Q: How does a nanobody grip a site where an acidic helix lies beside a valine-rich strand flanked by arginines? The target is a DUF503 domain-containing protein from Bacillota.

Target: MQIGVLEIRLHIPWAHSLKEKRMVVKSLLAKLRHVFNVSVAEVAEQDIHQLAVLGIACVTDSAVQADSILDHVLDFVDQNTEATVVGVQREIR

Starting nanobody: QLQLVESGGGLVQAGGSMRLSCAASRNSNILIMGWHRQAPGKQRELVAKIRRKNTNYADSVKGRFTISRDNTKNTVYLQMNSLKVEDTAVYYCAAVLEGERDQYWGQGTQVTVSS

Computed backbone of the complex, before any changes:
């Protein structure tokens, strides 16, 4: 059993309040849950309105499949939000 | 340690074209490369980014600017056409590496568009 873990840091320069950030994050999380069979959440920087940190996890039977899923998630985030990806960390367990 | 070196900036007349280059010192886990710009008195803004073959552009440059990447040379390019005076800025190359909390920045290259 392999667990793919991905952390994506986003910069949201137009967000001037936690309410505006929360709307951006909720929309992106909903899109991710709709397209992918993954667990997703905001996992850090919840009190910083111009930053969001998303955590993503998937369960697979191979490290290659886990990496492929996480790559597609990163591609989707990069293409499906106006927020800027500024940091990426991944791990396969 | 990654170094990003921009080149190709300078003075150009409005309506003209210019190509920027950004050479990375190594191709170690670079996930996304892009260009940002900062005009005098303004905040730095994203201009264009590229991941694999997928590209994104700021609305203000769509149809005029094209980003491309040559992985064999570890270089990203920004082709800027139909330049306007409002495109005048310092242009910065940026790279997002896997495993790094923050992205890497070049030192910038000045682009000046005269009327």
């Amino acid at each position: 059993m392999q667990i793919g873990v991905l952390e994506i840091r986003l910069h949201i320069p137009w967000a001037h309040s936690l309410k505006e950030k929360r709307m951006v994050v909720k929309s992106l999380l909903a899109k991710l849950r709709h397209v992918f069979n993954v667990s997703v959440a905001e996992v850090a920087e919840q009190d910083i309105h111009q930053l969001a940190v998303l955590g993503i996890a998937c369960v697979t039977d191979s490290a290659v499949q886990a990496d492929s899923i996480l790559d597609h998630v990163l591609d989707f985030v990069d293409q499906n939000t106006e927020a800027t990806v500024v940091g990426v960390q991944r791990e396969i367990r | 340690q990654l170094q990003l070196v921009e080149s190709g900036g300078g003075l150009v007349q409005a309506g003209g074209s210019m190509r920027l280059s950004c050479a990375a010192s190594r191709n170690s886990n670079i996930l996304i490369m892009g260009w940002h710009r900062q005009a005098p008195g303004k905040q730095r803004e994203l201009v264009a980014k590229i991941r694999r073959k997928n590209t994104n552009y700021a609305d203000s440059v769509k149809g005029r600017f094209t980003i491309s990447r040559d992985n064999t040379k570890n270089t990203v390019y920004l082709q800027m056409n139909s330049l306007k005076v409002e495109d005048t800025a310092v242009y910065y190359c940026a790279a997002v590496l896997e495993g790094e909390r923050d992205q890497y920045w070049g030192q910038g290259t000045q682009v000046t568009v005269s009327s």

A: It has to reconcile charge, nonpolar packing and backbone hydrogen bonding. All structures and outcomes here are computed, not measured. Numbering is sequential along each chain. Swaps are always in the binder, and each mutant is compared with the parent sequence, the best design so far.

Q: Glu98 forms a salt bridge with target Arg90, and Arg101 with target Glu45, beside Arg9. Which way does E98Q+R101T move predicted binding?

A: Sharply downward. No reliable pose emerges, perhaps because both bridges go with little to replace them.

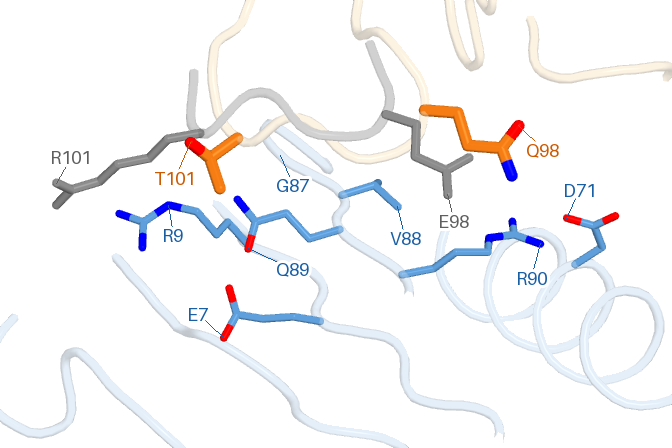
E98Q+R101T overlaid on the parent pose near target Arg9 and Arg90, with old side chains gray, new ones orange and target residues blue. In every panel, a dashed line is a polar contact in that particular model; only those that persist from model to model count as bonds in the text.

Q: Lys49 pairs with target Asp78, Arg51 with target Asp71 and Asp75, and Gly99 bonds to the backbone of target Val88. Is K49N+R51M+G99Y predicted to bind more strongly or more weakly?

A: Far more weakly, with no settled placement. Removing two positive charges from the acidic helix is a likely cause, though tyrosine's bulk may contribute.

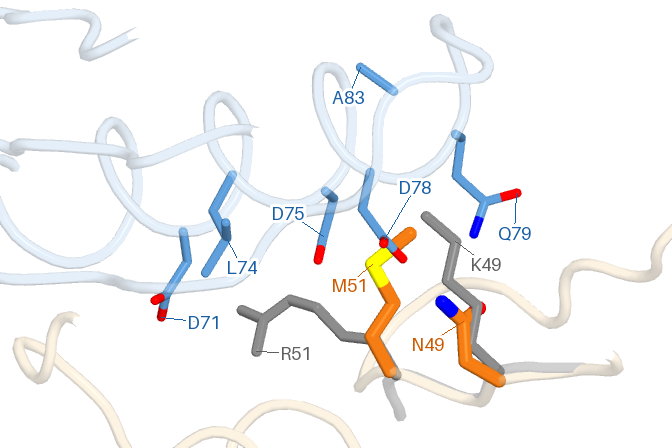
K49N+R51M overlaid on the parent pose near target Asp71, Asp75 and Asp78.

Q: Asn56 hydrogen-bonds to target Gln79. Does N56D enhance predicted affinity, reduce it, or neither?

A: It reduces it. Asp56 makes no lasting contact, and its charge may be unwelcome near target Asp78.

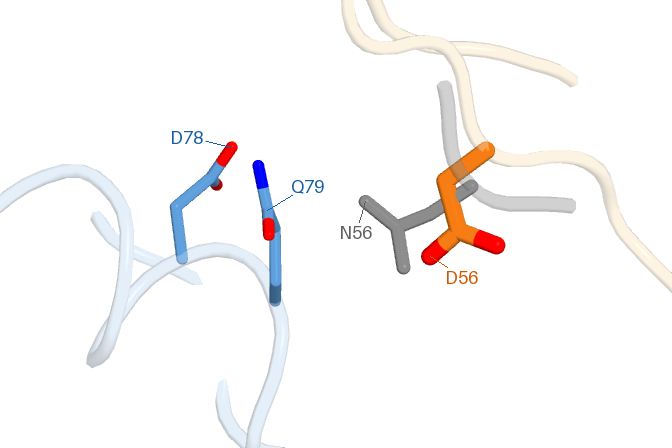
N56D with target Asp78 and Gln79.

Q: E98L+R101Y replaces the residues bridging to target Arg90 and Glu45. Does it weaken modelled binding?

A: No, binding is about unchanged, and the parent sequence stays. Leu98 rests against target Val88 and Arg90, while Tyr101 hydrogen-bonds to target Arg9 and Glu45. These contacts may offset the lost bridges and binder Lys49's reduced contact with target Asp78.

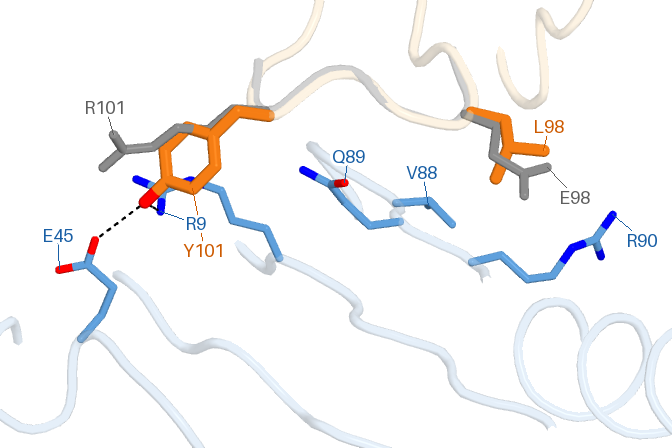
E98L+R101Y with target Arg9, Glu45, Val88 and Arg90.

Q: Ile32 lies against target Val85, Asn54 grazes target Asp75 and Gln79, and Arg101 pairs with target Glu45. Does predicted binding survive I32L+N54D+R101K intact?

A: No, it weakens greatly, leaving no convincing pose. Another acid near the helix is a suspect, but either conservative swap could also matter.

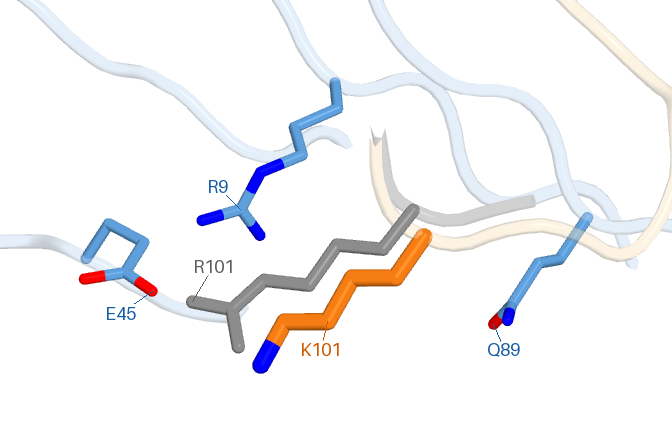
R101K with target Arg9, Glu45 and Gln89.

Q: I32R+R51D+E98K changes the partners of target Val85, the Asp71 and Asp75 pair, and Arg90, respectively. Is complex formation predicted to be favored or disfavored?

A: Strongly disfavored, with no dependable pose. Both charge reversals probably turn attraction into repulsion, while Arg32 brings charge to a nonpolar contact.

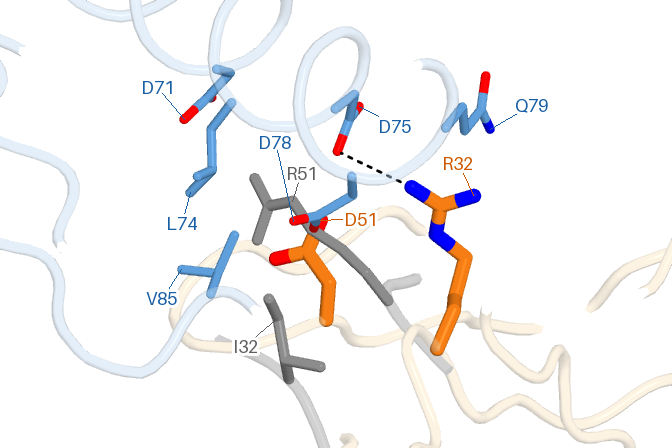
I32R+R51D with target Asp71, Asp75 and Val85.

Q: Asn56 bonds to target Gln79, and Glu100 skims target Gly87 and Val88. Where does N56T+E100R take computed binding?

A: Upward, and this becomes the parent sequence. Thr56 has no steady partner, so the Gln79 bond looks dispensable. Arg100 gains a backbone hydrogen bond with target Val88. That bond or the more positive overall charge may help, though neither swap is isolated.

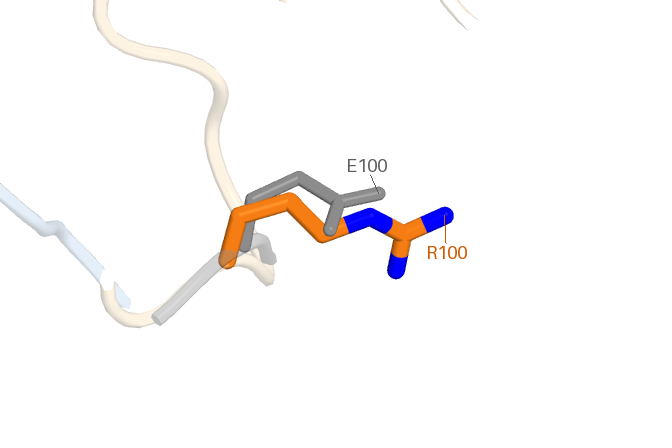
E100R, with no target residue close enough to draw.

Q: Arg51 bridges target Asp71 and Asp75 and leans on Leu74, while binder Asp102 brushes target Arg9 and Val86. Is R51V+D102K a stronger or weaker binder in the predictions?

A: A much weaker one, without a clear pose. Short, uncharged valine presumably cannot stand in for arginine between the aspartates.

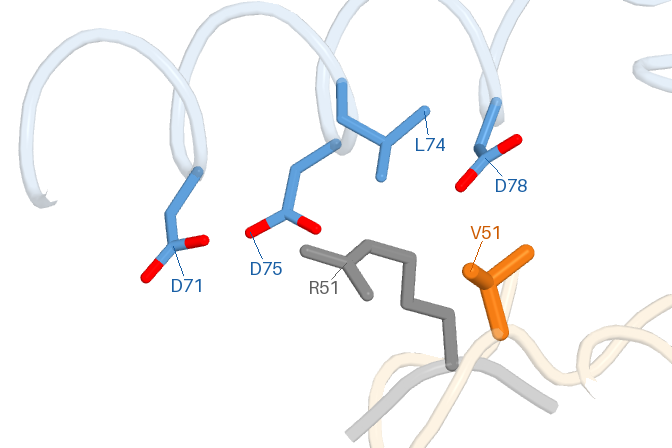
R51V with target Asp71, Leu74 and Asp75.

Q: Leu31 touches target Val88 and shares target Leu74 with Arg51. How would you classify the expected affinity effect of L31F+R51Y?

A: Strongly affinity-reducing. The placement is uncertain, but two rings may crowd this patch while sacrificing the salt bridges.

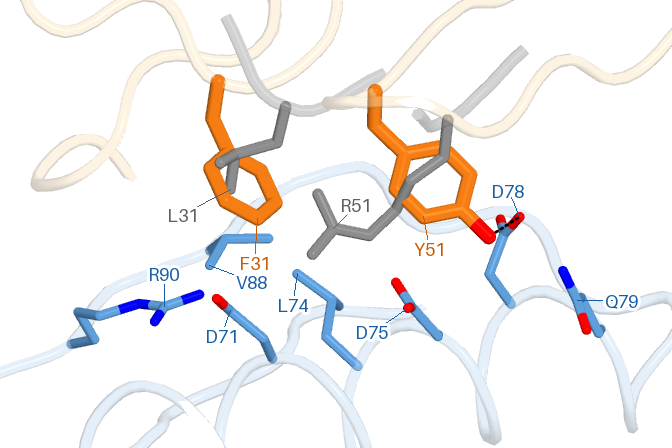
L31F+R51Y with target Asp71, Leu74, Asp75 and Val88.

Q: Arg52 pairs with target Asp71, Glu98 with target Arg90, and Arg100 bonds to target Val88's backbone. Does R52F+E98Q+R100Q make a weaker predicted binder?

A: Yes, far weaker, and no trustworthy pose appears. Losing salt bridges on both helix and strand is a plausible reason.

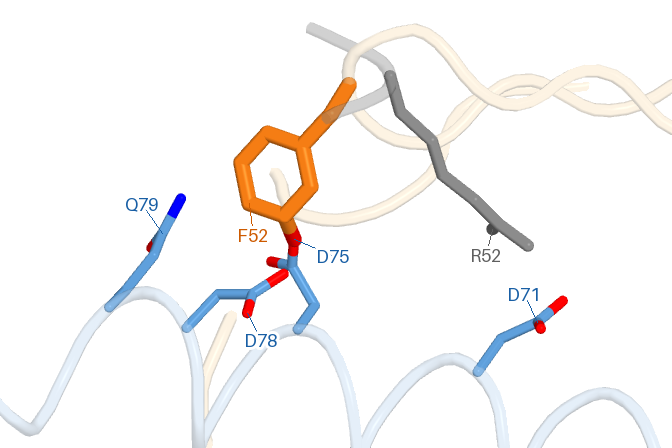
R52F with target Asp71 and Asp75.

Q: Arg52 both presses against and pairs with target Asp71. Does modelled binding hold up under R52K alone?

A: Yes, and it improves, so the swap is kept. Lys52 bridges both target Asp71 and Asp75, and binder Arg51 gains contact with target Asp78. Lysine seems to position the same charge better.

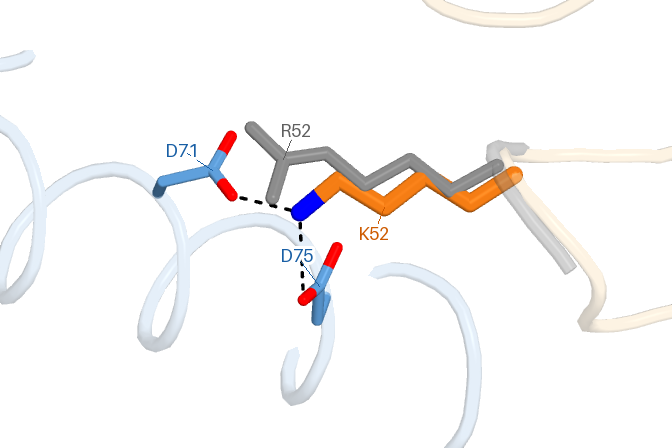
R52K with target Asp71 and Asp75.

Q: Leu97 only grazes target Val88, as Asp102 does target Val86. Do the predictions favor or disfavor complex formation with L97E+D102E?

A: They favor it, and both swaps carry forward. Glu97 still hardly meets target Val88, and Glu102 just brushes target Val86 and Gly87. The contacts do not explain the gain.

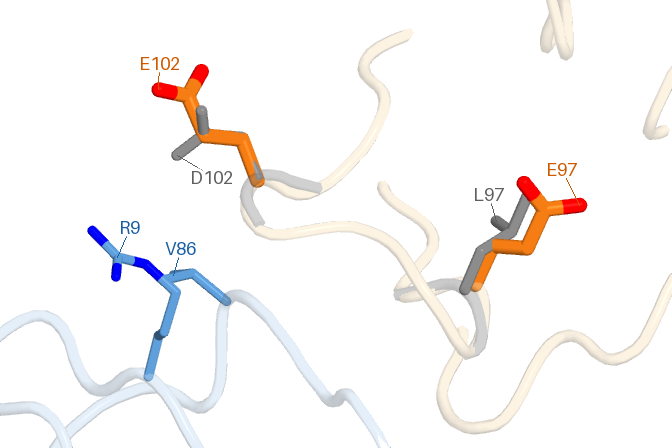
L97E+D102E with target Arg9 and Val86.

Q: Arg51 pairs with target Asp71 and Asp75, and Val96 sits against target Val85 and Val86. In what direction does R51Y+V96T shift expected binding?

A: Steeply downward, and the pose changes. Tyr51 hydrogen-bonds to target Asp78 and contacts Leu74, Val85 and Val88, while binder Thr96 bonds to target Asp71. These contacts apparently cannot repay the lost bridges and Val96's packing.

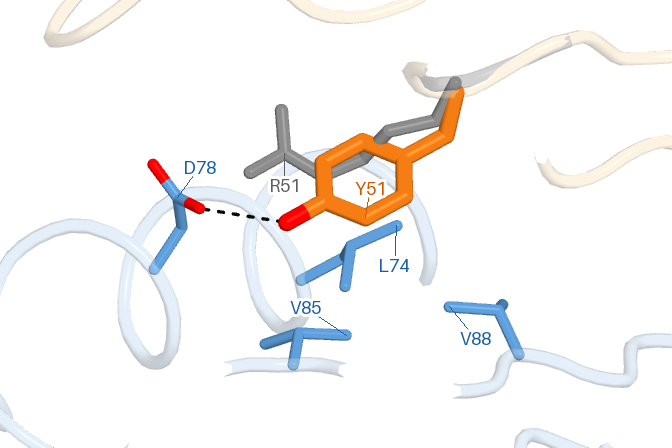
R51Y, with the parent overlaid on the new pose, near target Leu74, Asp78, Val85 and Val88.

Q: Ile32 contacts target Asp78 and Val85, and Arg51 holds the helix aspartates. Is I32N+R51N modelled as stronger or weaker?

A: Much weaker. Asn32 scarcely reaches target Val85, Asn51 merely hydrogen-bonds to target Asp78, and binder Lys52 loses its bridge to target Asp71. Asparagine seems too polar for one position, and too short and neutral for the other.

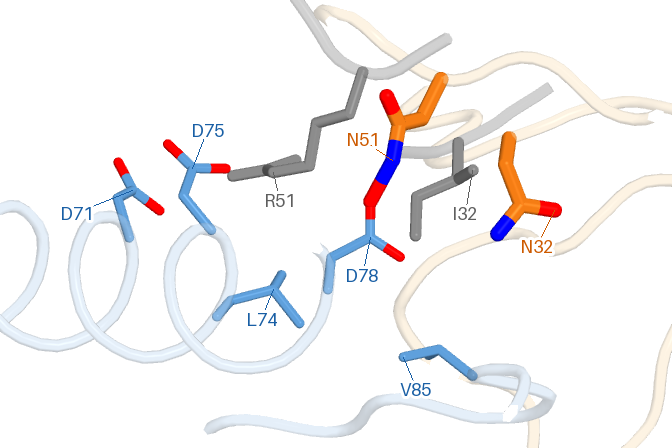
I32N+R51N with target Asp71, Asp75, Asp78 and Val85.

Q: Ile32 and Val96 both rest on target Val85. Is I32K+V96Q predicted to be affinity-enhancing, affinity-reducing or neutral?

A: Affinity-reducing, by a wide margin, with no well-defined pose. Long polar side chains probably suit the strand's valines poorly.

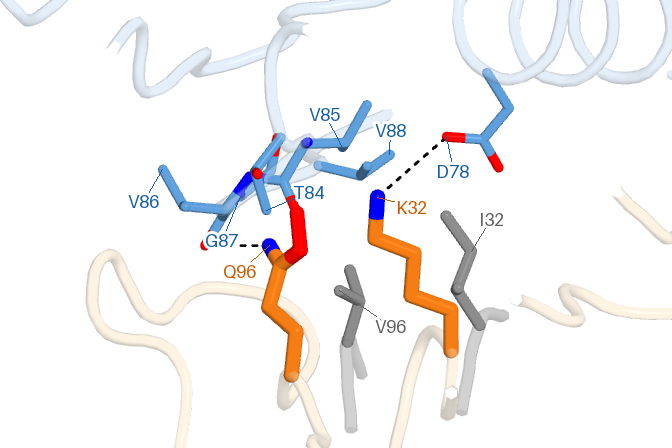
I32K+V96Q with target Asp78, Val85 and Val86.

Q: Thr56 lightly touches target Gln79, Glu98 pairs with target Arg90, and Gln103 lies against target Val86, bonding to its backbone. Does T56G+E98L+Q103P weaken computed binding?

A: No, it strengthens it, giving a new parent sequence. Gly56 has no stable contact, Leu98 spreads across target Val88, Gln89 and Arg90, and Pro103 stays against target Val86 without the backbone bond. Broader packing may outweigh the lost polar contacts, but no single swap can claim the gain.

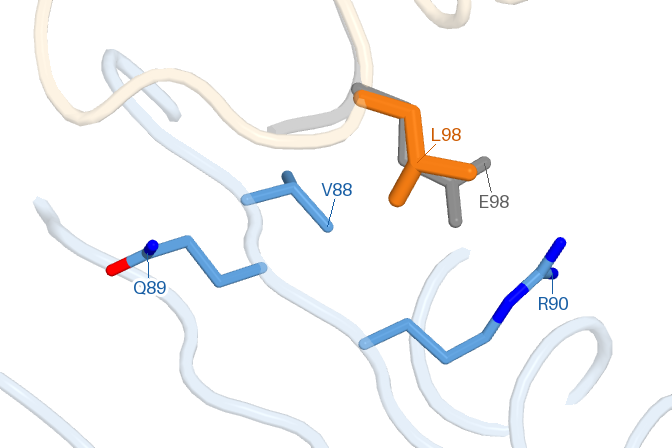
E98L with target Val88, Gln89 and Arg90.

Q: Which design is best overall?

A: That mutant, which carries R52K+N56G+L97E+E98L+E100R+D102E+Q103P and is predicted to bind far better than the start.

Its sequence: QLQLVESGGGLVQAGGSMRLSCAASRNSNILIMGWHRQAPGKQRELVAKIRKKNTGYADSVKGRFTISRDNTKNTVYLQMNSLKVEDTAVYYCAAVELGRREPYWGQGTQVTVSS

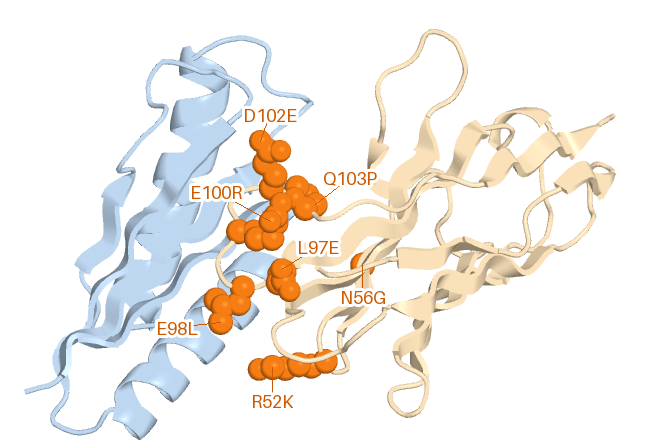
The final complex, with the target pale blue, the binder pale orange and side chains that differ from the start as orange spheres.

Q: What does this target want from a binder?

A: The predictions favor positive charge facing the helix: binder Lys49 at target Asp78, and binder Arg51 and Lys52 at target Asp71 and Asp75. Along the strand, they favor nonpolar side chains at binder positions 31, 32 and 96, with backbone bonds from 99 and 100 to target Val88. Binder position 98 accepts glutamate for a salt bridge or leucine for packing.

They argue against aspartate at binder position 56, polar replacements at 32 or 96, and giving up Arg51. Every mutant lacking that arginine fares far worse, although the evidence at 32, 51 and 96 comes entirely from combined swaps.